Student: The target is an antibiotic biosynthesis monooxygenase from unclassified Gammaproteobacteria, possibly just one domain of it.

Target sequence: MTVVLEGYIRVPPNEIKTLRYKLQAHIEQTLDEESCLAFEVTQDDHDPGVFHVFEKFVDEEAFNAHQARIKVSEWGAVSKNVIRFYCKRREA

Starting nanobody, numbered sequentially along the chain: QVQLQESGGGLVQPGGSLRLSCAASGRLSSDYLSSWFRQAPGKEREFVAVADEADGFTFYADSVQGRFTVSRDDAKNTVYLQMNSLKPEDTAVYYCAIGVIRDNEYEPEYWGQGTQVTVSA

Predicted starting complex, target first:
């Protein structure tokens, strides 16, 4: 069963510029993972501090490995103060 | 301890509207967020909408953006989901949830029992 995570993050106003600068590398690194089927992080059209998140991985083991990797990554460091609203589900 | 009760579900034709209510009982701290989820037959529960009363922030799943509106009446301790332009794919059991931010992540803590919404000709 694939794992889908979707939702959003809220970024402190004074951290938006730094996070946006690092975001492209984070997306590219995640999409290079063979077990990542989709990874989208896009800034909201109306609230510059909100980013929409959609992620899809081949299974839960792949998702958990990704989570462990980003926790110690440069992205993990620059995003430590964001507030996360995520909903995880499994799909066939 | 918080208890949630949804109401307002029912059968409606495509293009119609419904307003769901979620009445909360018990004590709520000011740091709770109100959210709506739904579960269609054969699928896992999915996010619909969230509202943060403290700053008025709202966010909607792409599938309902522009059609659904979340609101709150503090005097009645009630959260609402106004659903307009309903489609058959909106058919689901709708759940109200109240949660908090823990370790910078939203965690639903209390769930209602659900109310059925059926959109059919």
């Amino acid at each position: 069963m694939t794992v889908v995570l979707e939702g959003y993050i809220r970024v402190p106003p004074n951290e938006i510029k730094t996070l946006r600068y690092k975001l492209q590398a984070h997306i590219e690194q995640t999409l290079d993972e063979e077990s990542c089927l989709a990874f989208e992080v896009t800034q909201d059209d109306h609230d510059p501090g909100v980013f929409h998140v959609f992620e899809k991985f081949v299974d839960e083991e792949a998702f958990n490995a990704h989570q462990a990797r980003i926790k110690v990554s440069e992205w993990g460091a620059v995003s430590k103060n964001v507030i996360r609203f995520y909903c995880k589900r499994r799909e066939a | 301890q918080v208890q949630l009760q949804e109401s307002g579900g029912g059968l409606v034709q495509p293009g119609g509207s419904l307003r769901l209510s979620c009445a909360a009982s018990g004590r709520l701290s000011s740091d709770y967020l109100s959210s709506w989820f739904r579960q269609a037959p054969g699928k896992e529960r999915e996010f619909v909408a969230v509202a943060d009363e403290a700053d008025g922030f709202t966010f909607y799943a792409d599938s309902v953006q522009g059609r659904f509106t979340v609101s709150r009446d503090d005097a009645k301790n009630t959260v609402y989901l106004q659903m307009n332009s309903l489609k058959p794919e909106d058919t689901a059991v709708y759940y109200c949830a109240i949660g908090v931010i823990r370790d910078n992540e939203y965690e639903p803590e209390y769930w209602g029992q659900g109310t059925q919404v059926t959109v059919s000709a």

Where is the site?

Tutor: Mostly on strands, including target Y8, R10, V50, H52 and the stretch from I83 to E91. The structures, like every gain, loss or tie, are computed estimates rather than measurements. Each variant is compared with the reference, the best design so far.

Student: What does Y106->F in CDR3 do?

Tutor: The calculation is indifferent. Either ring lies against target F85, and the backbone hydrogen bond with target R84 persists, so the hydroxyl seems dispensable. The start remains the reference.

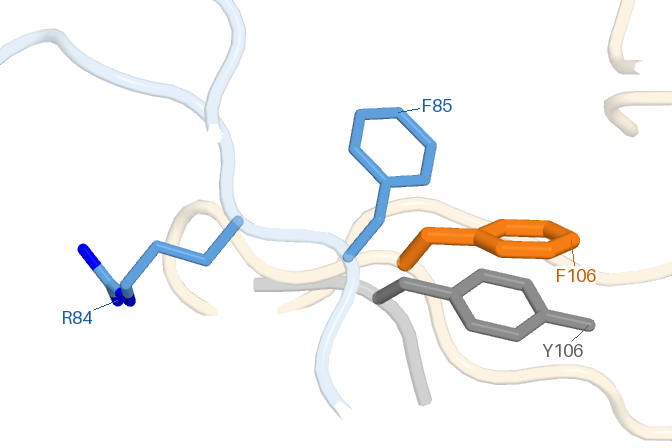
Y106->F beside target R84 and F85, with the old side chain gray, the new one orange and target residues blue. These views use one predicted model apiece and draw its polar contacts as dashes; a bond that most other predictions lack is treated as absent in the text.

Student: And V50->R with F59->L, in CDR2?

Tutor: That pair is disfavored. Binder R50 still meets target F85 and adds a hydrogen bond to Y8. Binder L59 keeps target Y8 and V50 but loses H52, perhaps because leucine covers less surface. Either substitution could be responsible.

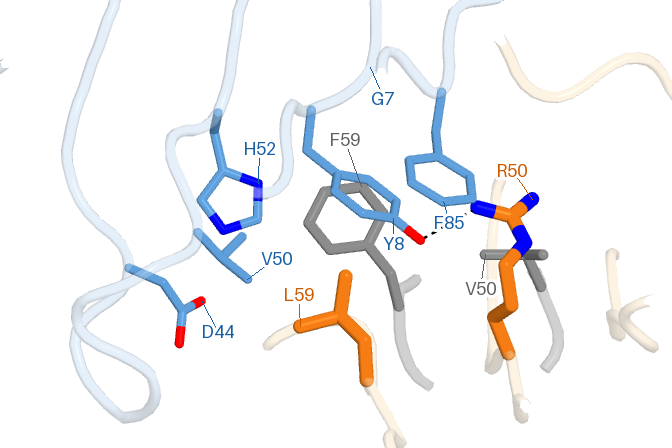
V50->R and F59->L near target Y8, H52 and F85.

Student: What about S35->D, D55->T, F59->L and I101->T?

Tutor: The calculation strongly disfavors them and finds no reliable complex. Binder D55 loses the charge that pairs with target R10, F59 loses its ring, and I101, which rests on target I83, turns polar. These effects cannot be separated.

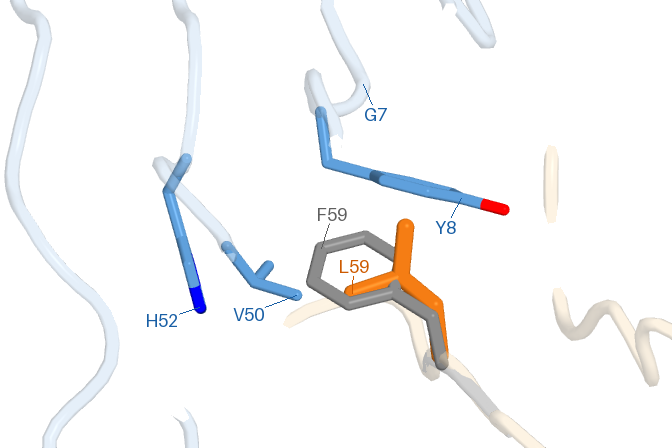
F59->L overlaid on the reference pose, with target Y8, V50 and H52.

Student: Suppose CDR2 takes V50->T, D52->N, F57->R and F59->Y.

Tutor: The result is about level, so the reference stands. Binder N52 gives up the salt bridge to target R10. Binder R57 leaves target Y8 and approaches R10's like charge, but pairs with D47, while binder Y59 hydrogen-bonds to target H52. Gains and losses may cancel.

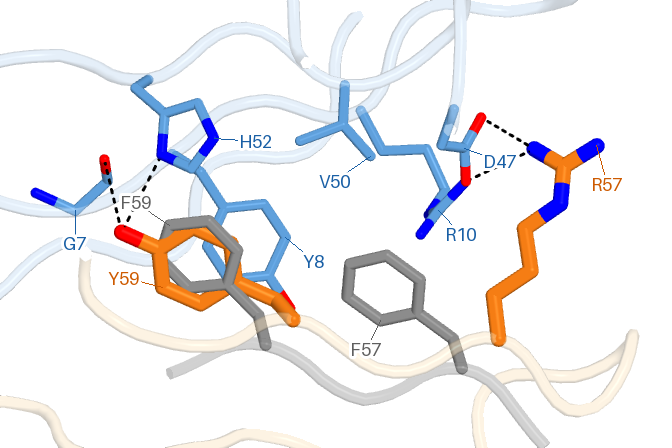
F57->R and F59->Y among target Y8, R10, D47 and H52.

Student: How does Y106->P fare?

Tutor: It is heavily disfavored, with no dependable docking. Proline has neither a backbone NH nor an aromatic ring, which probably undermines both the pairing with target R84 and the contact with F85.

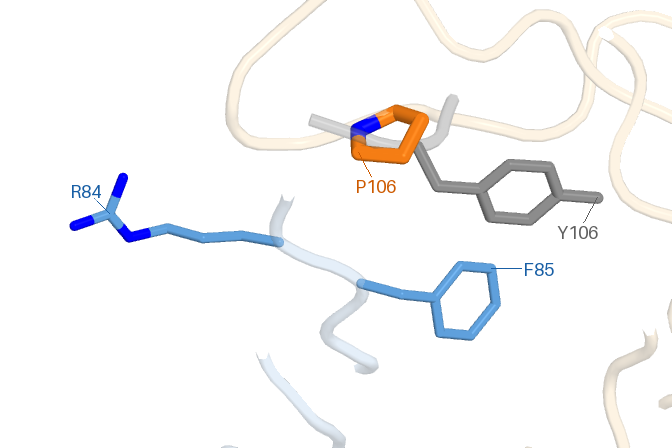
Y106->P beside target R84 and F85.

Student: And S34->P, in CDR1?

Tutor: The calculation favors it, making this the reference. Neither residue steadily touches the target, so the effect looks indirect, perhaps through a stiffer backbone. Binder F47 gains contact with target C87 and binder D52 hydrogen-bonds to target Y8, although binder D55 loses its bridge to target R10.

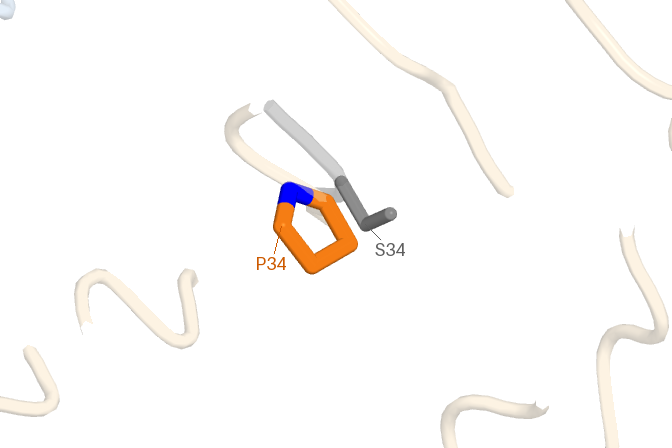
S34->P, with no target residue close enough to draw.

Student: What happens with N104->R and P108->A, in CDR3?

Tutor: They are favored, and both carry forward. Binder R104 keeps the backbone pairing with target R84, moves a hydrogen bond from the backbone of K80 to that of N81, and lies along N81, V82 and I83. Binder E46 also gains a salt bridge to target R89. Arginine's reach plausibly helps, but A108, though making no steady contact, may contribute.

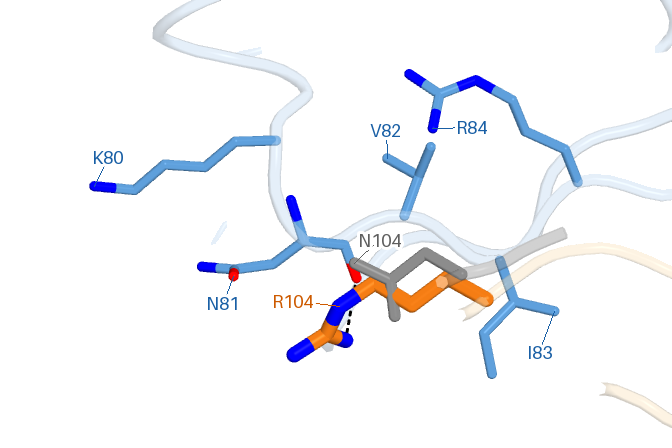
N104->R along target K80 to R84.

Student: Then D52->S, F59->L, R104->H and Y106->H?

Tutor: This set is sharply disfavored, and its placement is uncertain. It removes binder D52's charge opposite target R10 and alters side chains facing target Y8, I83 and F85, so no single cause emerges.

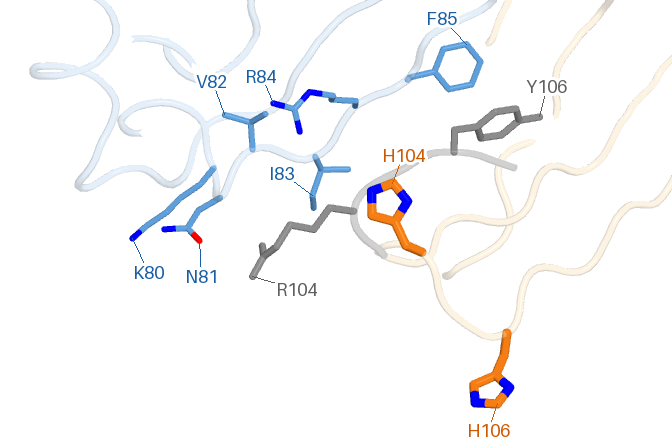
R104->H and Y106->H overlaid on the reference pose, along target K80 to F85.

Student: What of L28->I, E53->S, A54->V and E109->L?

Tutor: Together they are favored by the calculation and become the reference. Binder 54 goes from grazing target R10 to resting against it, as valine's extra carbons might suit arginine's aliphatic stem. The other three make no steady contact, but the credit belongs to the group.

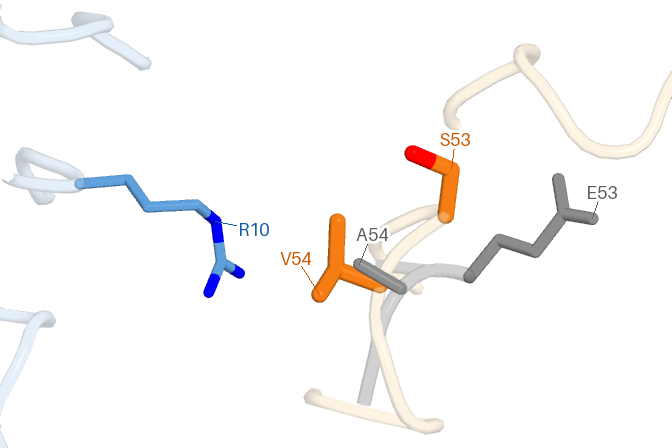
A54->V and E53->S near target R10.

Student: How about L33->P, G56->D, V100->I and Y106->F?

Tutor: The calculation disfavors these by a wide margin, leaving no trustworthy arrangement. Binder L33 touches target F85 in the reference, and proline could disturb that. Replacing G56 might also strain CDR2. Y106->F, neutral alone earlier, is a less likely cause.

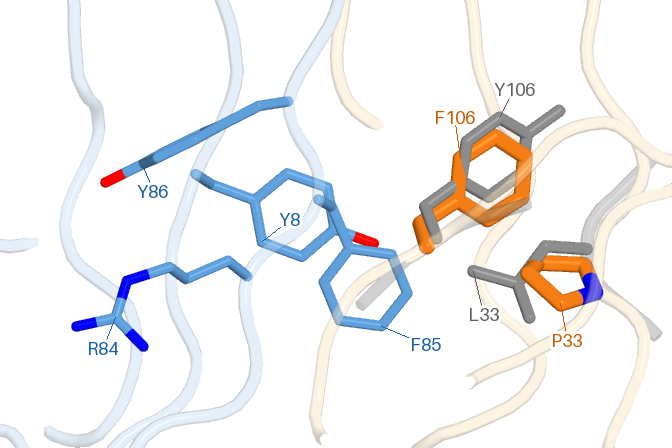
L33->P and Y106->F near target Y8, R84 and F85.

Student: And R104->D with Y106->F?

Tutor: The pair is strongly disfavored. CDR3 slips along the target strand: both residues now make backbone bonds with Y86 instead of R84, and binder I101 moves from target I83 to F85. Short, acidic D104 lacks arginine's contacts with target N81 to I83, which may permit the slip.

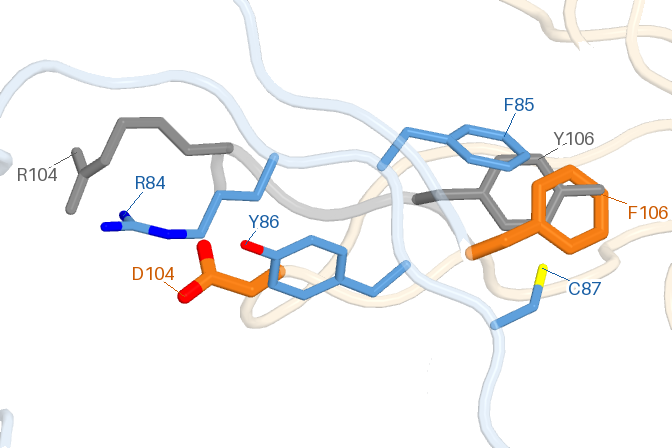
R104->D and Y106->F by target R84 to C87, with the old binder overlaid on the new pose.

Student: What do D52->I, V54->W, F59->T and E105->Y give?

Tutor: A heavily disfavored variant, without a settled pose. Isoleucine cannot make binder D52's polar bonds to target Y8 and R10, tryptophan may crowd R10, and threonine offers little to replace binder F59's ring.

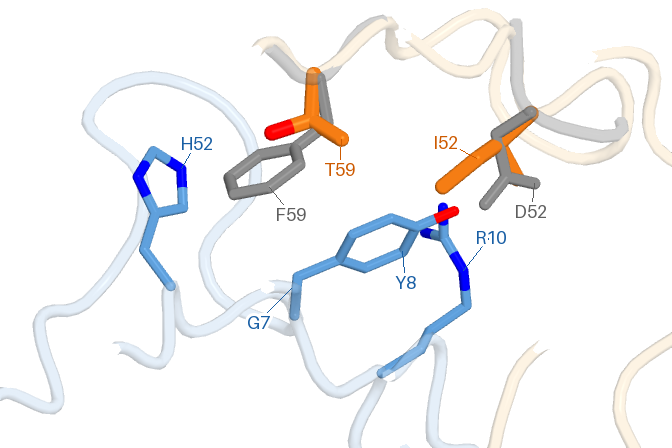
D52->I and F59->T overlaid on the reference pose, near target Y8, R10 and H52.

Student: And V50->T with F59->E?

Tutor: These are greatly disfavored, and the model cannot place the binder reliably. V50->T appears in an earlier neutral combination, so suspicion leans toward glutamate, which puts a charge where a ring covers target G7, Y8 and H52.

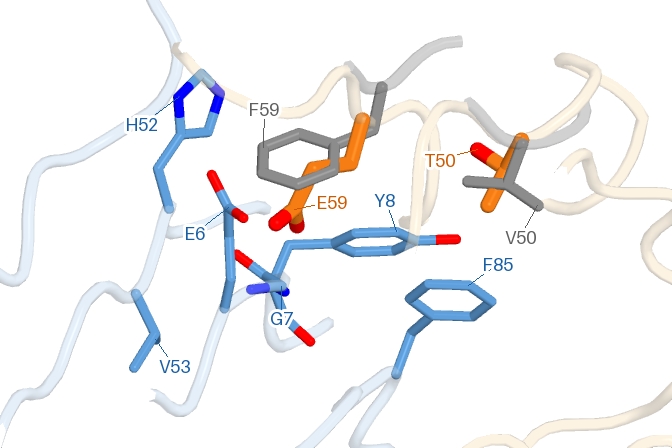
V50->T and F59->E overlaid on the reference pose, near target Y8, H52 and F85.

Student: What about V50->L with D52->Y?

Tutor: The calculation strongly disfavors them, with no convincing complex. Both enlarge binder side chains facing target F85, Y8 and R10. Since an earlier combination tolerates the small N52, crowding may matter beyond the lost charge.

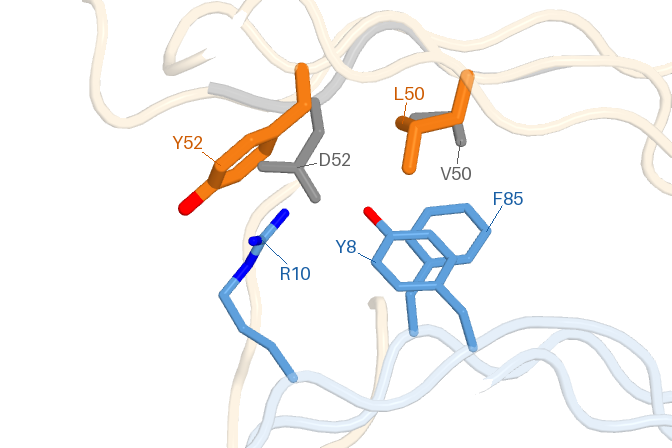
V50->L and D52->Y overlaid on the reference pose, near target Y8, R10 and F85.

Student: How do F57->I and Y106->Q fare?

Tutor: They are sharply disfavored, and the docking becomes doubtful. The binder loses one ring against target Y8 and V50 and another against F85. Either loss might suffice.

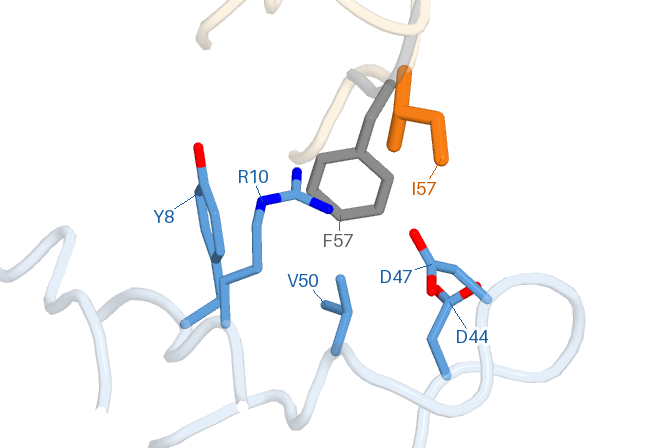
F57->I overlaid on the reference pose, near target Y8, R10 and V50.

Student: And L33->Y with E105->Y?

Tutor: This variant is disfavored. Binder Y105 gains contact with target Y86, but Y33 only brushes target Y8 and F85, and binder R104 loses target V82 and I83. The added bulk may unseat existing contacts.

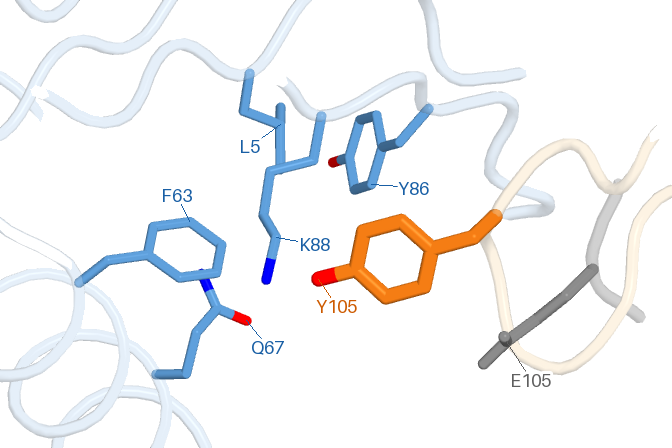
E105->Y near target Y86 and K88, with the old binder overlaid on the new pose.

Student: What about L33->T with F59->Y?

Tutor: The calculation disfavors them heavily. Binder Y59 keeps its contacts and adds a hydrogen bond to target G7's backbone, while T33 scarcely reaches target F85. Losing leucine's nonpolar contact is a candidate cause, though the contacts hardly explain so large a drop.

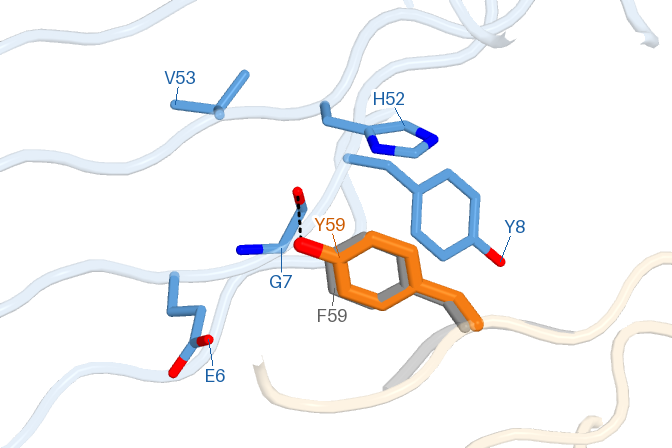
F59->Y beside target G7, Y8 and H52.

Student: What does Y106->F alone do on the current reference?

Tutor: It is neither favored nor disfavored, and the reference keeps tyrosine. The contacts with target R84 and F85 are unchanged.

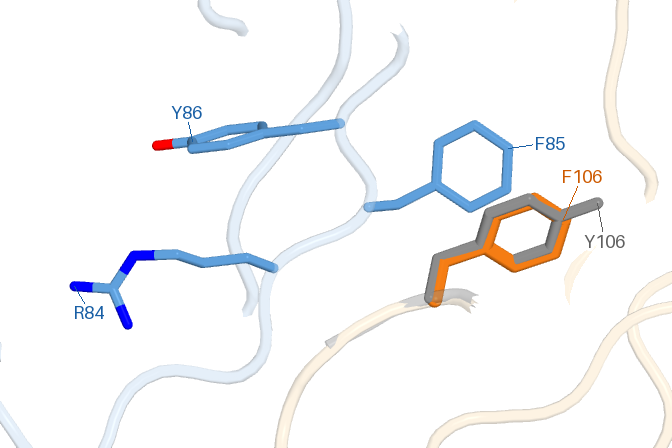
Y106->F beside target R84, F85 and Y86.

Student: And Y106->K?

Tutor: Lysine is strongly disfavored and yields no credible pose. Unlike proline, it keeps the backbone NH, so the side chain itself appears to matter. A flexible positive chain near target R84 is probably a poor substitute for a ring against F85.

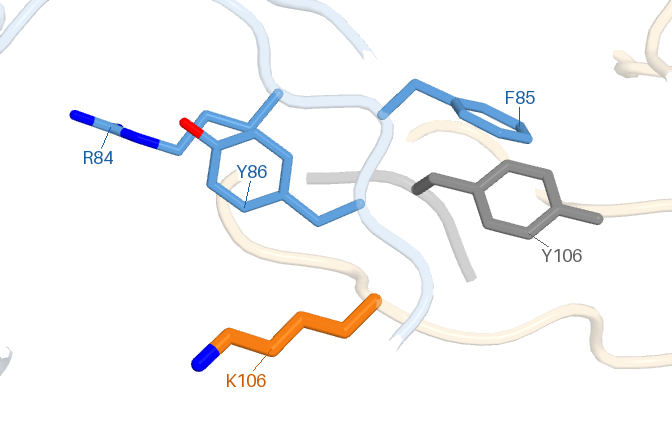
Y106->K overlaid on the reference pose, beside target R84, F85 and Y86.

Student: Which design comes out best?

Tutor: The one carrying L28->I, S34->P, E53->S, A54->V, N104->R, P108->A and E109->L. The calculation favors it greatly over the start and is confident in its interface.

Final sequence: QVQLQESGGGLVQPGGSLRLSCAASGRISSDYLPSWFRQAPGKEREFVAVADSVDGFTFYADSVQGRFTVSRDDAKNTVYLQMNSLKPEDTAVYYCAIGVIRDREYEALYWGQGTQVTVSA

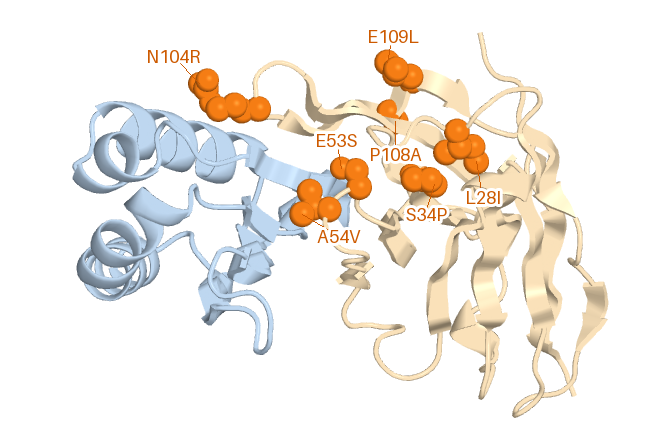
The final complex, with the target pale blue, the binder pale orange and the changed side chains as orange spheres.

Student: So what does this target want?

Tutor: The predictions favor backbone pairing between target R84 and binder 104 and 106, with a long arginine at 104 and tyrosine or phenylalanine at 106. They favor nonpolar cover for target I83, F85 and C87, supplied by binder I101, L33, V50, F37 and F47. Around target Y8, the preferred design has rings at binder 57 and 59, with D52 and V54 meeting target R10. Binder framework residues E44 and E46 complement target R90 and R89, and proline at binder 34 helps without direct contact.

Avoid proline or lysine at binder 106. On the weaker evidence of combined substitutions, also avoid losing the ring at 59, replacing L33, enlarging 50 or 52, or putting aspartate at 104.